# A nanobody against the helical face of a DUF3387 protein

A lone cysteine sat in the middle of the site, on a helix of the target, a DUF3387 domain-containing protein from Pseudomonadota. Mostly nonpolar side chains surrounded it, with charged residues farther out. All structures here were computed, and every verdict reflects a predicted interface score rather than a measured affinity.

Target sequence: MGERDAEMLDKLNLSVDEITFYCALIENEESVRQLGDDNLRSLAIELTQQLRKSATVDWQKRDSVRARMRNLVGRLLRRWKYPPNAAEAAIKLVLEQAEVLADGWYR

Starting nanobody (VHH): QLQLVESGGGLVQAGGSLRLSCTASGSSFLMGWFRQGPGKEREFVAYIIGRNVVTYYADSVKGRFTISRDNAKNTLYLQMNSLKSEDTAVYYCAALYLRGRLSTVWGKGTRVTVSS

Folding the sequences together gives this model.
């Protein structure tokens, strides 16, 4: 039920991976107010693209790869002017979701 | 875990108004309304992101329906004005949230019947 029902909210015109990052970004209400929907959509798309390119097998187990992925997410959030006071929490949540999603990326 | 309960459905004459409510057992930043008319597929009506900041509507309801939420009560609303017979449907509340993975939660629905 969940997978099919989640796709019914795909009016956002985003992939499941992109919707996942979008939802992580909007957990902070200030980001929705400051950036707006169009910028948050674009950021979610770019996060998906960049994290998929940077992920390697078991990246979450390698300290140096995790650090590079964290820095990548941080740079993207700054580039898109994500609220600085919410950025650390957003980085953490984005990386947690990337860890969940990456299993499907590498298979 | 997250549970959604709709209310406010009923019988109303064409041109009338009705307000639907959806009470959530917890918070979600993306909530919406869908509907399923007799013999039809479930269709999107409206959704809201954040605290009444970003709203989207299906073309068929723009200008007639207004989605809103009361964050203190964890309640989502759909104000339906200028109702038409084609608005007859079971209306469902839905929410997206992250707990490990992206998931959608649906209410059981509330029936709206628009008589001519």
């Amino acid at each position: 039920m969940g997978e099919r029902d989640a796709e019914m909210l795909d009016k956002l015109n985003l992939s499941v991976d992109e919707i996942t990052f979008y939802c992580a970004l909007i957990e902070n209400e200030e980001s929705v107010r400051q950036l707006g929907d169009d910028n948050l959509r674009s950021l979610a798309i770019e996060l998906t693209q960049q994290l998929r390119k940077s992920a390697t097998v078991d990246w979450q187990k390698r300290d140096s790869v995790r650090a590079r992925m964290r820095n990548l997410v941080g740079r993207l959030l700054r580039r898109w002017k994500y609220p600085p006071n919410a950025a650390e929490a957003a980085i953490k949540l984005v990386l947690e979701q990337a860890e969940v999603l990456a299993d499907g990326w590498y298979r | 875990q997250l549970q959604l309960v709709e209310s406010g459905g009923g019988l109303v004459q064409a041109g009338g108004s009705l307000r639907l409510s959806c009470t959530a057992s917890g918070s979600s930043f993306l909530m919406g309304w869908f509907r399923q008319g007799p013999g039809k597929e479930r269709e999107f009506v409206a959704y809201i992101i954040g605290r009444n900041v970003v709203t989207y509507y299906a073309d068929s309801v723009k200008g007639r329906f207004t989605i809103s939420r009361d964050n203190a009560k964890n309640t989502l609303y759909l104000q339906m004005n200028s109702l038409k017979s084609e608005d007859t449907a079971v209306y469902y509340c839905a929410a997206l949230y992250l707990r490990g993975r992206l998931s959608t939660v649906w209410g059981k629905g509330t029936r709206v019947t628009v008589s001519s």

Numbering runs sequentially along each chain and follows no antibody scheme. Initially, binder L96, L98 and L102 in CDR3 gathered around that cysteine, target C23. Binder F34, F44 and Y47 covered target M8, K11 and L12, while CDR1 and CDR2 met the stretch from target Y22 to D37. Each mutant was compared with its parent, the best design up to that point.

## CDR1 beside target I26 and E27

The F29->L mutant scored above the starting design and became the parent. Leucine lay against target I26 and E27 as phenylalanine had, suggesting that the aromatic ring was dispensable. Elsewhere, binder Y47 gained a hydrogen bond to target R41 and binder W106 lost one to target D5, so the cause may not have been local.

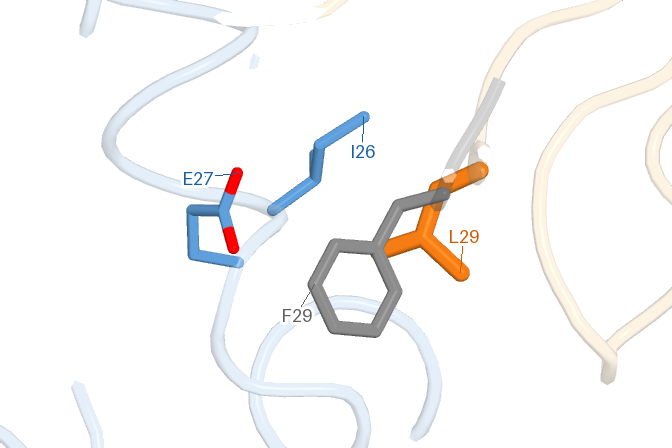
F29->L beside target I26 and E27, with the old side chain gray, the new one orange and target residues blue. These views use one predicted model apiece and draw its polar contacts as dashes; the text goes by what most predictions agree on, which may be fewer bonds.

## CDR3 and the adjoining framework face

Combining Y47->I, L98->F and R101->Y gave a mutant far inferior by the score. In the parent, binder Y47 met target L12 and R41, binder L98 nestled among target C23, A24, L93 and Q97, and binder R101 rested on target V100. The mutant could not be placed reliably. A rigid ring at 98 may have crowded the space between helices, but no single substitution could be blamed.

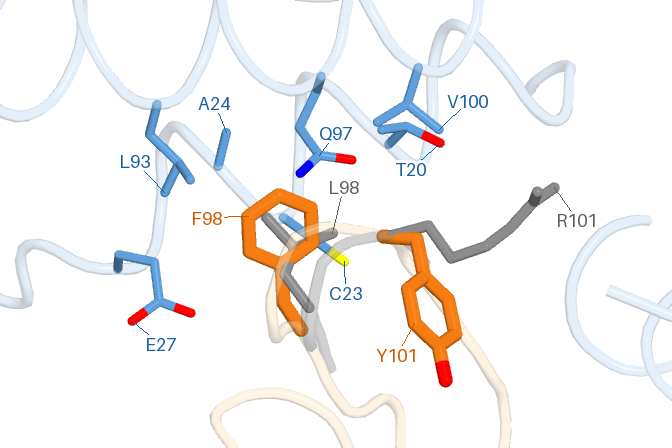
L98->F and R101->Y laid onto the parent's pose, with target T20, C23, A24, E27, L93, Q97 and V100.

Y56->H, L96->N and T104->V together were expected to reduce affinity greatly. Binder Y56 and T104 had hydrogen-bonded to target D37 and D5, respectively, while binder L96 touched target M8. No dependable pose emerged. Plausibly, valine lacked the hydroxyl that suited the aspartate, and asparagine was too polar for the methionine.

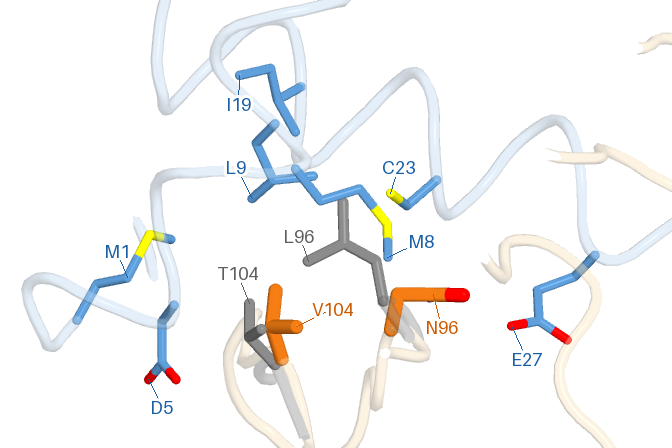
T104->V and L96->N, with target M1, D5, M8, L9, I19, C23 and E27.

## The acidic edge at target E27 and E29

With L29->S and S103->N, the design was superior by the score, and both substitutions were carried forward. Binder S29 still touched target I26 and now hydrogen-bonded to target E27, although binder Y56 lost its bond to target D37. Position 103 had no consistent contact before or after. A hydroxyl meeting a carboxylate was therefore the likelier explanation, though it was not tested alone.

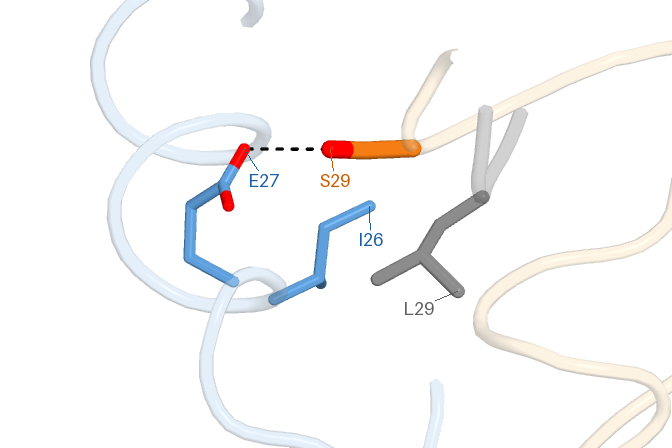
L29->S beside target I26 and E27.

A mutant carrying L30->K, R51->I and L102->F scored far below the new parent. Binder L30 had only grazed target Y22 and I26, but binder R51 had formed a salt bridge with target E29, and binder L102 had fitted against target M1, I19 and C23. Losing the charge pair or enlarging the leucine could have hurt; without a trustworthy pose, the cause stayed open.

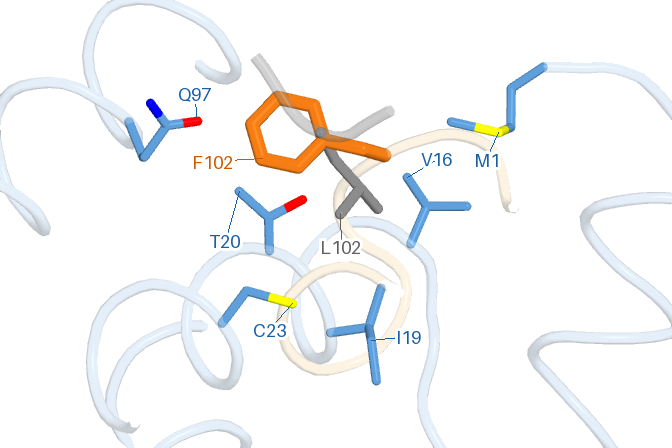
L102->F laid onto the parent's pose, with target M1, V16, I19, T20, C23 and Q97.

## The loops around target C23 and Q97

On its own, L102->H was far inferior by the score. Histidine touched target V16 in place of M1, I19 and C23, and the nanobody shifted. Binder T104 gained a backbone hydrogen bond to target D5, while binder G100 lost its own to target Q97. The polar ring apparently made a poor replacement for leucine on this hydrophobic patch.

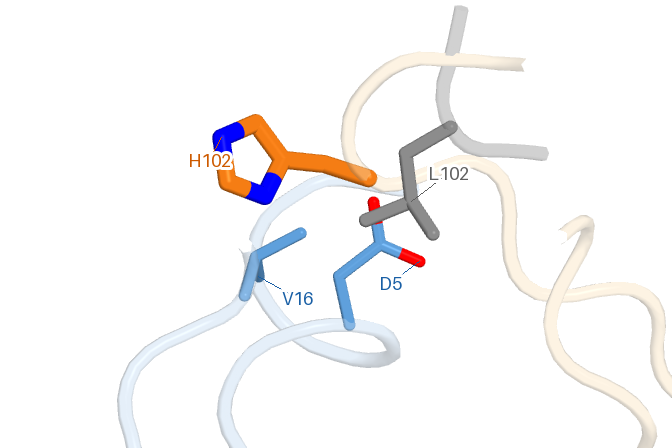
L102->H with the parent laid onto the new pose, showing target D5 and V16.

G100->R scored level with the parent and was not kept. The hydrogen bond to target Q97 survived, and binder Y56 regained its bond to target D37. Position 100 bonded through its backbone, which probably explained why so large a side chain made little difference.

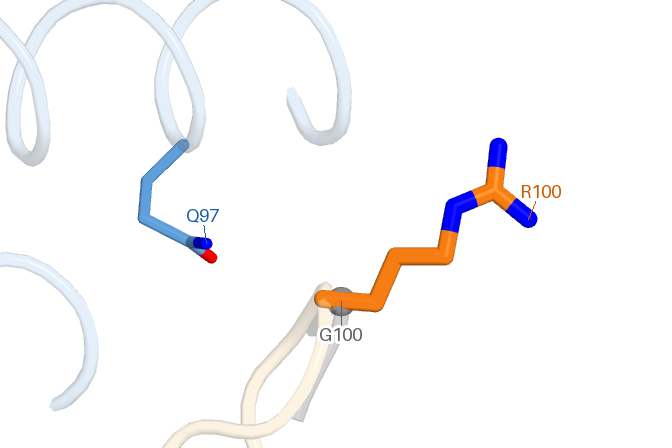
G100->R beside target Q97.

The combination of L96->I, L98->G and G100->Y was expected to reduce affinity. In a shifted pose, binder residue 96 moved from target C23 to M8 and L9, and G98 gave up the leucine's hold on target C23, A24, L93 and Q97. Binder Y100 exchanged the backbone bond to target Q97 for contact with target L93 and a hydrogen bond to target E96. Even a new salt bridge from binder R99 to target E27 seemingly could not make up for the lost nonpolar packing.

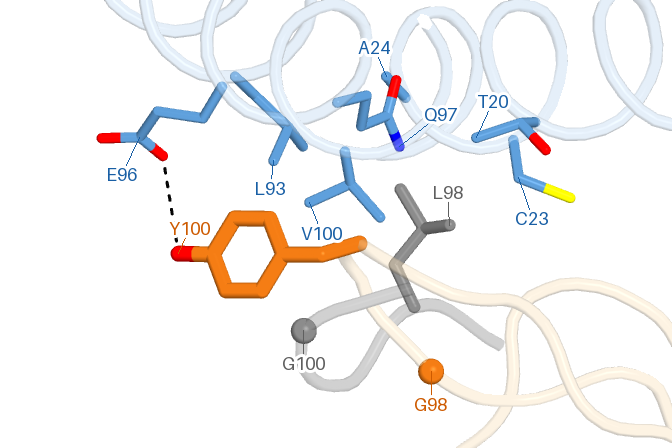
G100->Y and L98->G, with target T20, C23, A24, L93, E96, Q97 and V100.

S29->K, G50->Y and L102->G jointly scored far below the parent. They removed the serine that bonded to target E27, added bulk where glycine had made no lasting contact, and stripped away the side chain covering target M1, I19 and C23. The lost leucine was a reasonable suspect, but the modelled complex was too uncertain to tell.

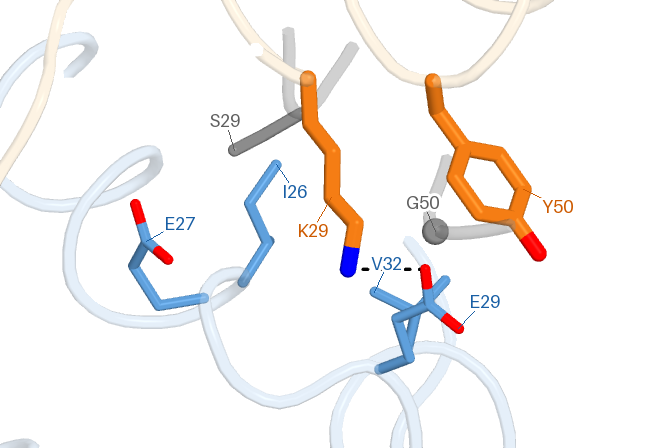
S29->K and G50->Y, with target I26, E27, E29 and V32.

Expected affinity was essentially unchanged by R101->T, and the parent was retained. Arginine and threonine both merely brushed target Q97 and V100, so the long, charged side chain appeared to contribute little.

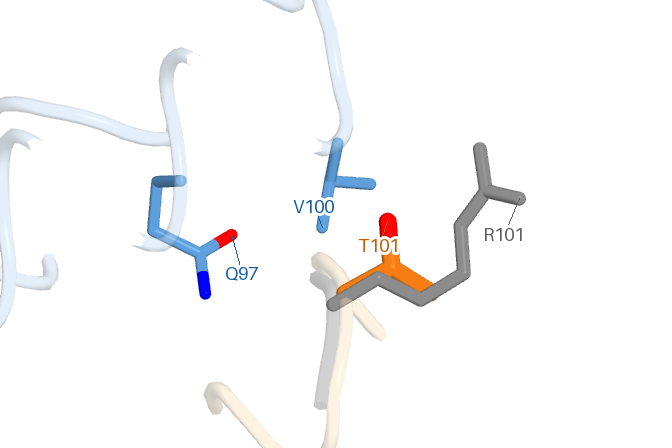
R101->T beside target Q97 and V100.

The L102->V mutant was inferior by the score. Valine kept contact with target I19 but no longer reached M1 or C23. Nonpolar character alone seemed insufficient, as spanning the patch probably took leucine's extra length.

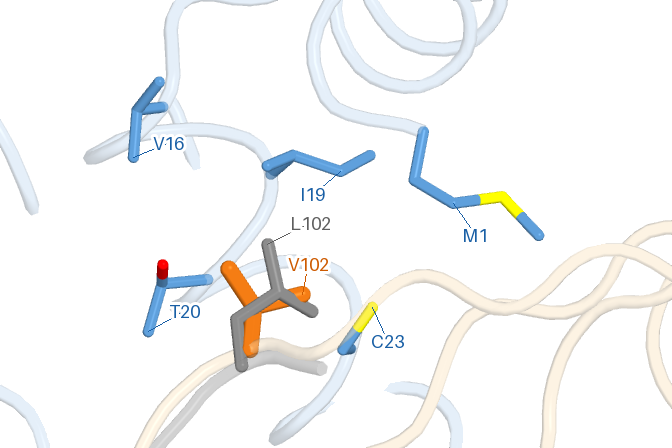
L102->V, with target M1, V16, I19, T20 and C23.

At the same position, L102->Q was expected to reduce affinity sharply. Glutamine held none of leucine's contacts and found no stable new ones. As the nanobody moved, binder S29, I49 and L98 lost target I26, V32 and A24, respectively, despite gains such as binder Y47 reaching target M8. Length without hydrophobicity apparently served even less well than valine had.

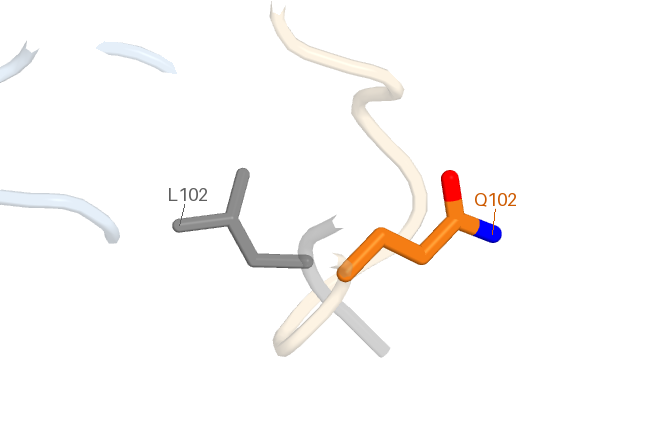
L102->Q, with the parent laid onto the new pose.

## CDR2 near target E29 and V32

Pairing I49->L with R51->K produced a near tie by the score, and neither was adopted. Binder residue 49 kept target V32 but traded I26 for Y22 and D37. Binder K51 stayed against target E29 without arginine's salt bridge, and binder S29 picked up target C23. Either these conservative changes mattered little or their effects cancelled.

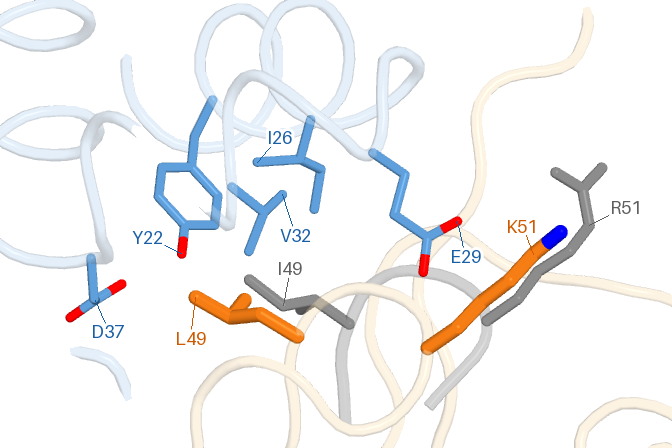
I49->L and R51->K, with target Y22, I26, E29, V32 and D37.

G50->H with L102->V scored below the parent. Where glycine had lacked a regular partner, histidine hydrogen-bonded to the backbone of target I26 and leaned on target E29. Binder V102 touched target T20 and C23 but missed M1 and I19. Since valine alone had also been inferior, it could account for the decline, which the histidine did not rescue.

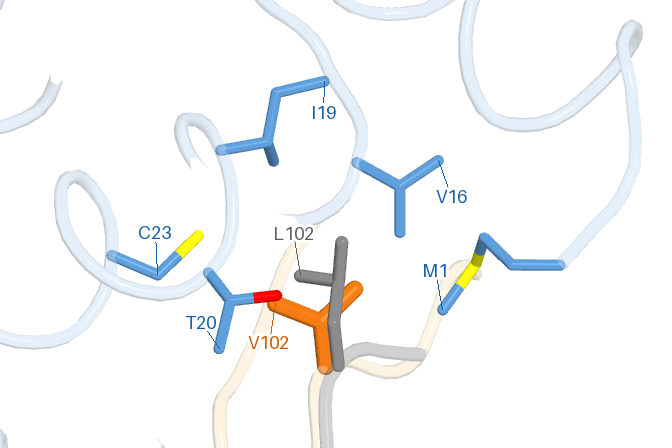
L102->V among target M1, V16, I19, T20 and C23.

## The flanks of the site, from target M8 to Q97

V54->I, R101->G and T104->S were together expected to enhance affinity, and this mutant became the parent. The larger I54 kept target V32 and added D37. Binder G101 took over the backbone hydrogen bond to target Q97 from binder G100, perhaps helped by glycine's flexibility. Binder S104 bonded to target D5 and touched M8, where threonine had only skimmed target M1 and D5.

Binder Y47 also engaged target M8, including its backbone, and binder S29 reached target C23, while binder I49 lost target V32. The fit seemed to have adjusted broadly, and no one substitution could take the credit.

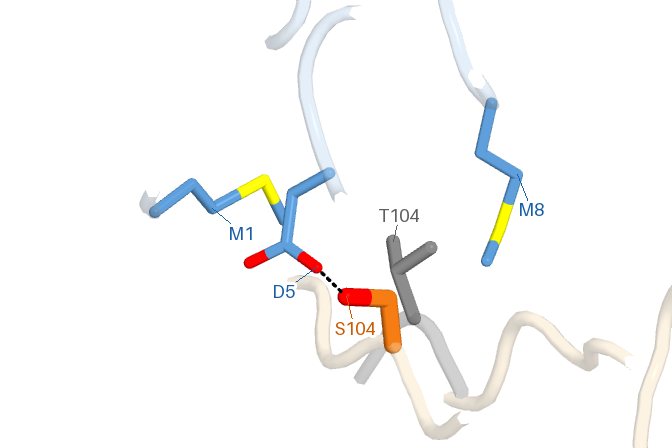
T104->S beside target M1, D5 and M8.

In this background, G100->R scored about the same as the parent and was left out. Glycine and arginine each made only glancing contact with target Q97 and V100, consistent with a tolerant position at the rim.

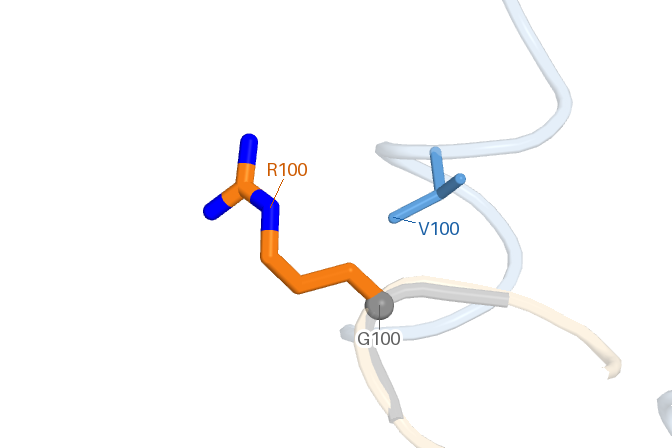
G100->R beside target V100.

The mutant with S29->L, I54->V and N103->Q proved inferior by the score. Binder L29 lay against target I26 and E27 but lost the hydrogen bond and the contact with target C23. Binder V54 let go of target V32, and position 103 remained unengaged. Binder Y47 also lost target M8, though binder L30 gained target Y22 and I26. The result supported serine at 29 and isoleucine at 54 without separating them.

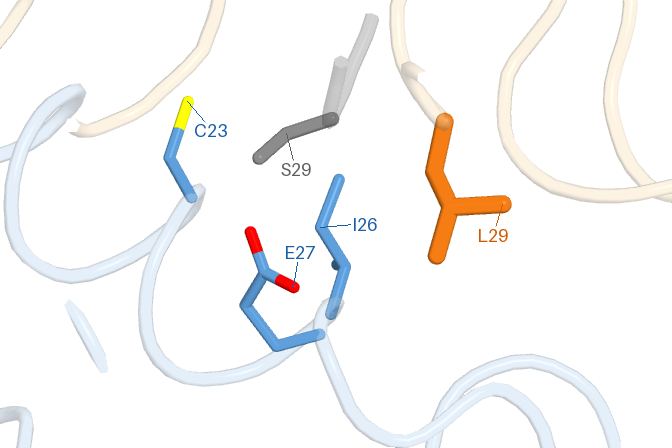
S29->L beside target C23, I26 and E27.

R51->N, A95->L and G100->S scored far below the parent. The shorter N51 scarcely reached target E29, and L95 lost alanine's faint contact with target M8. Binder S100 gained a backbone bond to target Q97 and rested on target V100. However, the nanobody repositioned, breaking the bond from binder S29 to target E27 and a salt bridge from binder R42 to target E7. Those losses may have outweighed the gains, though the contacts did not reveal which substitution caused the move.

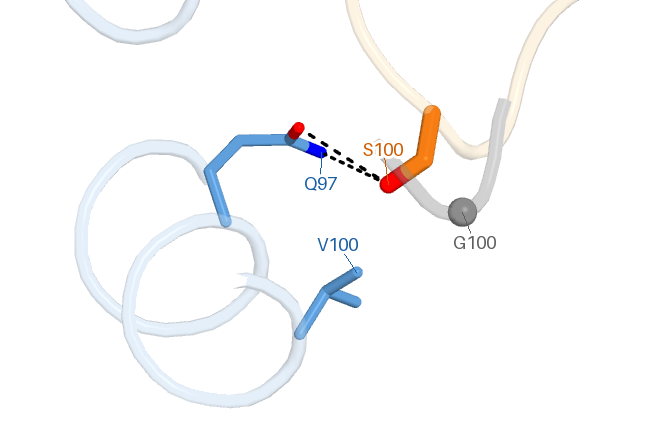
G100->S beside target Q97 and V100.

## The whole interface

The best design overall carried F29->S, V54->I, R101->G, S103->N and T104->S. It scored far above the starting nanobody, and its interface was predicted with moderate confidence.

Final sequence: QLQLVESGGGLVQAGGSLRLSCTASGSSSLMGWFRQGPGKEREFVAYIIGRNVITYYADSVKGRFTISRDNAKNTLYLQMNSLKSEDTAVYYCAALYLRGGLNSVWGKGTRVTVSS

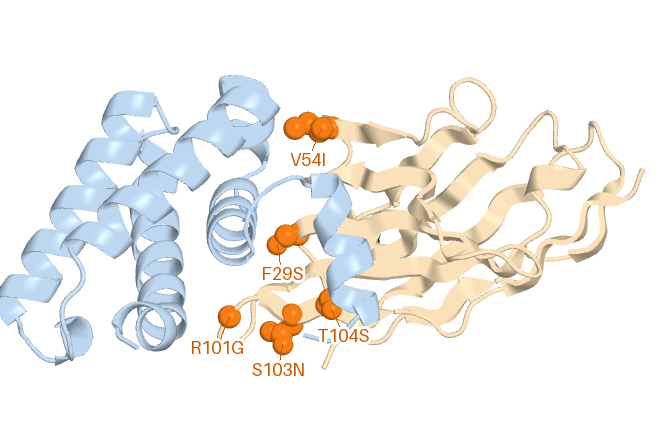
The whole final complex, with the target pale blue, the binder pale orange and side chains that differ from the start as orange spheres.

The predictions favored an aliphatic centre over the helix bearing target I19 and C23. Leucine at binder 102 had the clearest support, outscoring valine and, by a wide margin, histidine and glutamine. Binder L98 bridged to target L93 and Q97, and binder Y47 and L96 covered target M8; these three looked worth keeping, although they were changed only in combinations.

Around that centre, the favored design placed small hydroxyl side chains at binder 29 and 104 opposite target E27 and D5, isoleucine at 54 against target V32, and glycine at 101 with its backbone bonded to target Q97. These preferences also came from grouped substitutions. Binder 100 tolerated arginine, and 49 and 51 accepted a conservative pair of changes. The predictions argued most directly against a shorter or polar side chain at 102, and more tentatively against glycine or aromatic rings in place of the leucines at 98 and 102.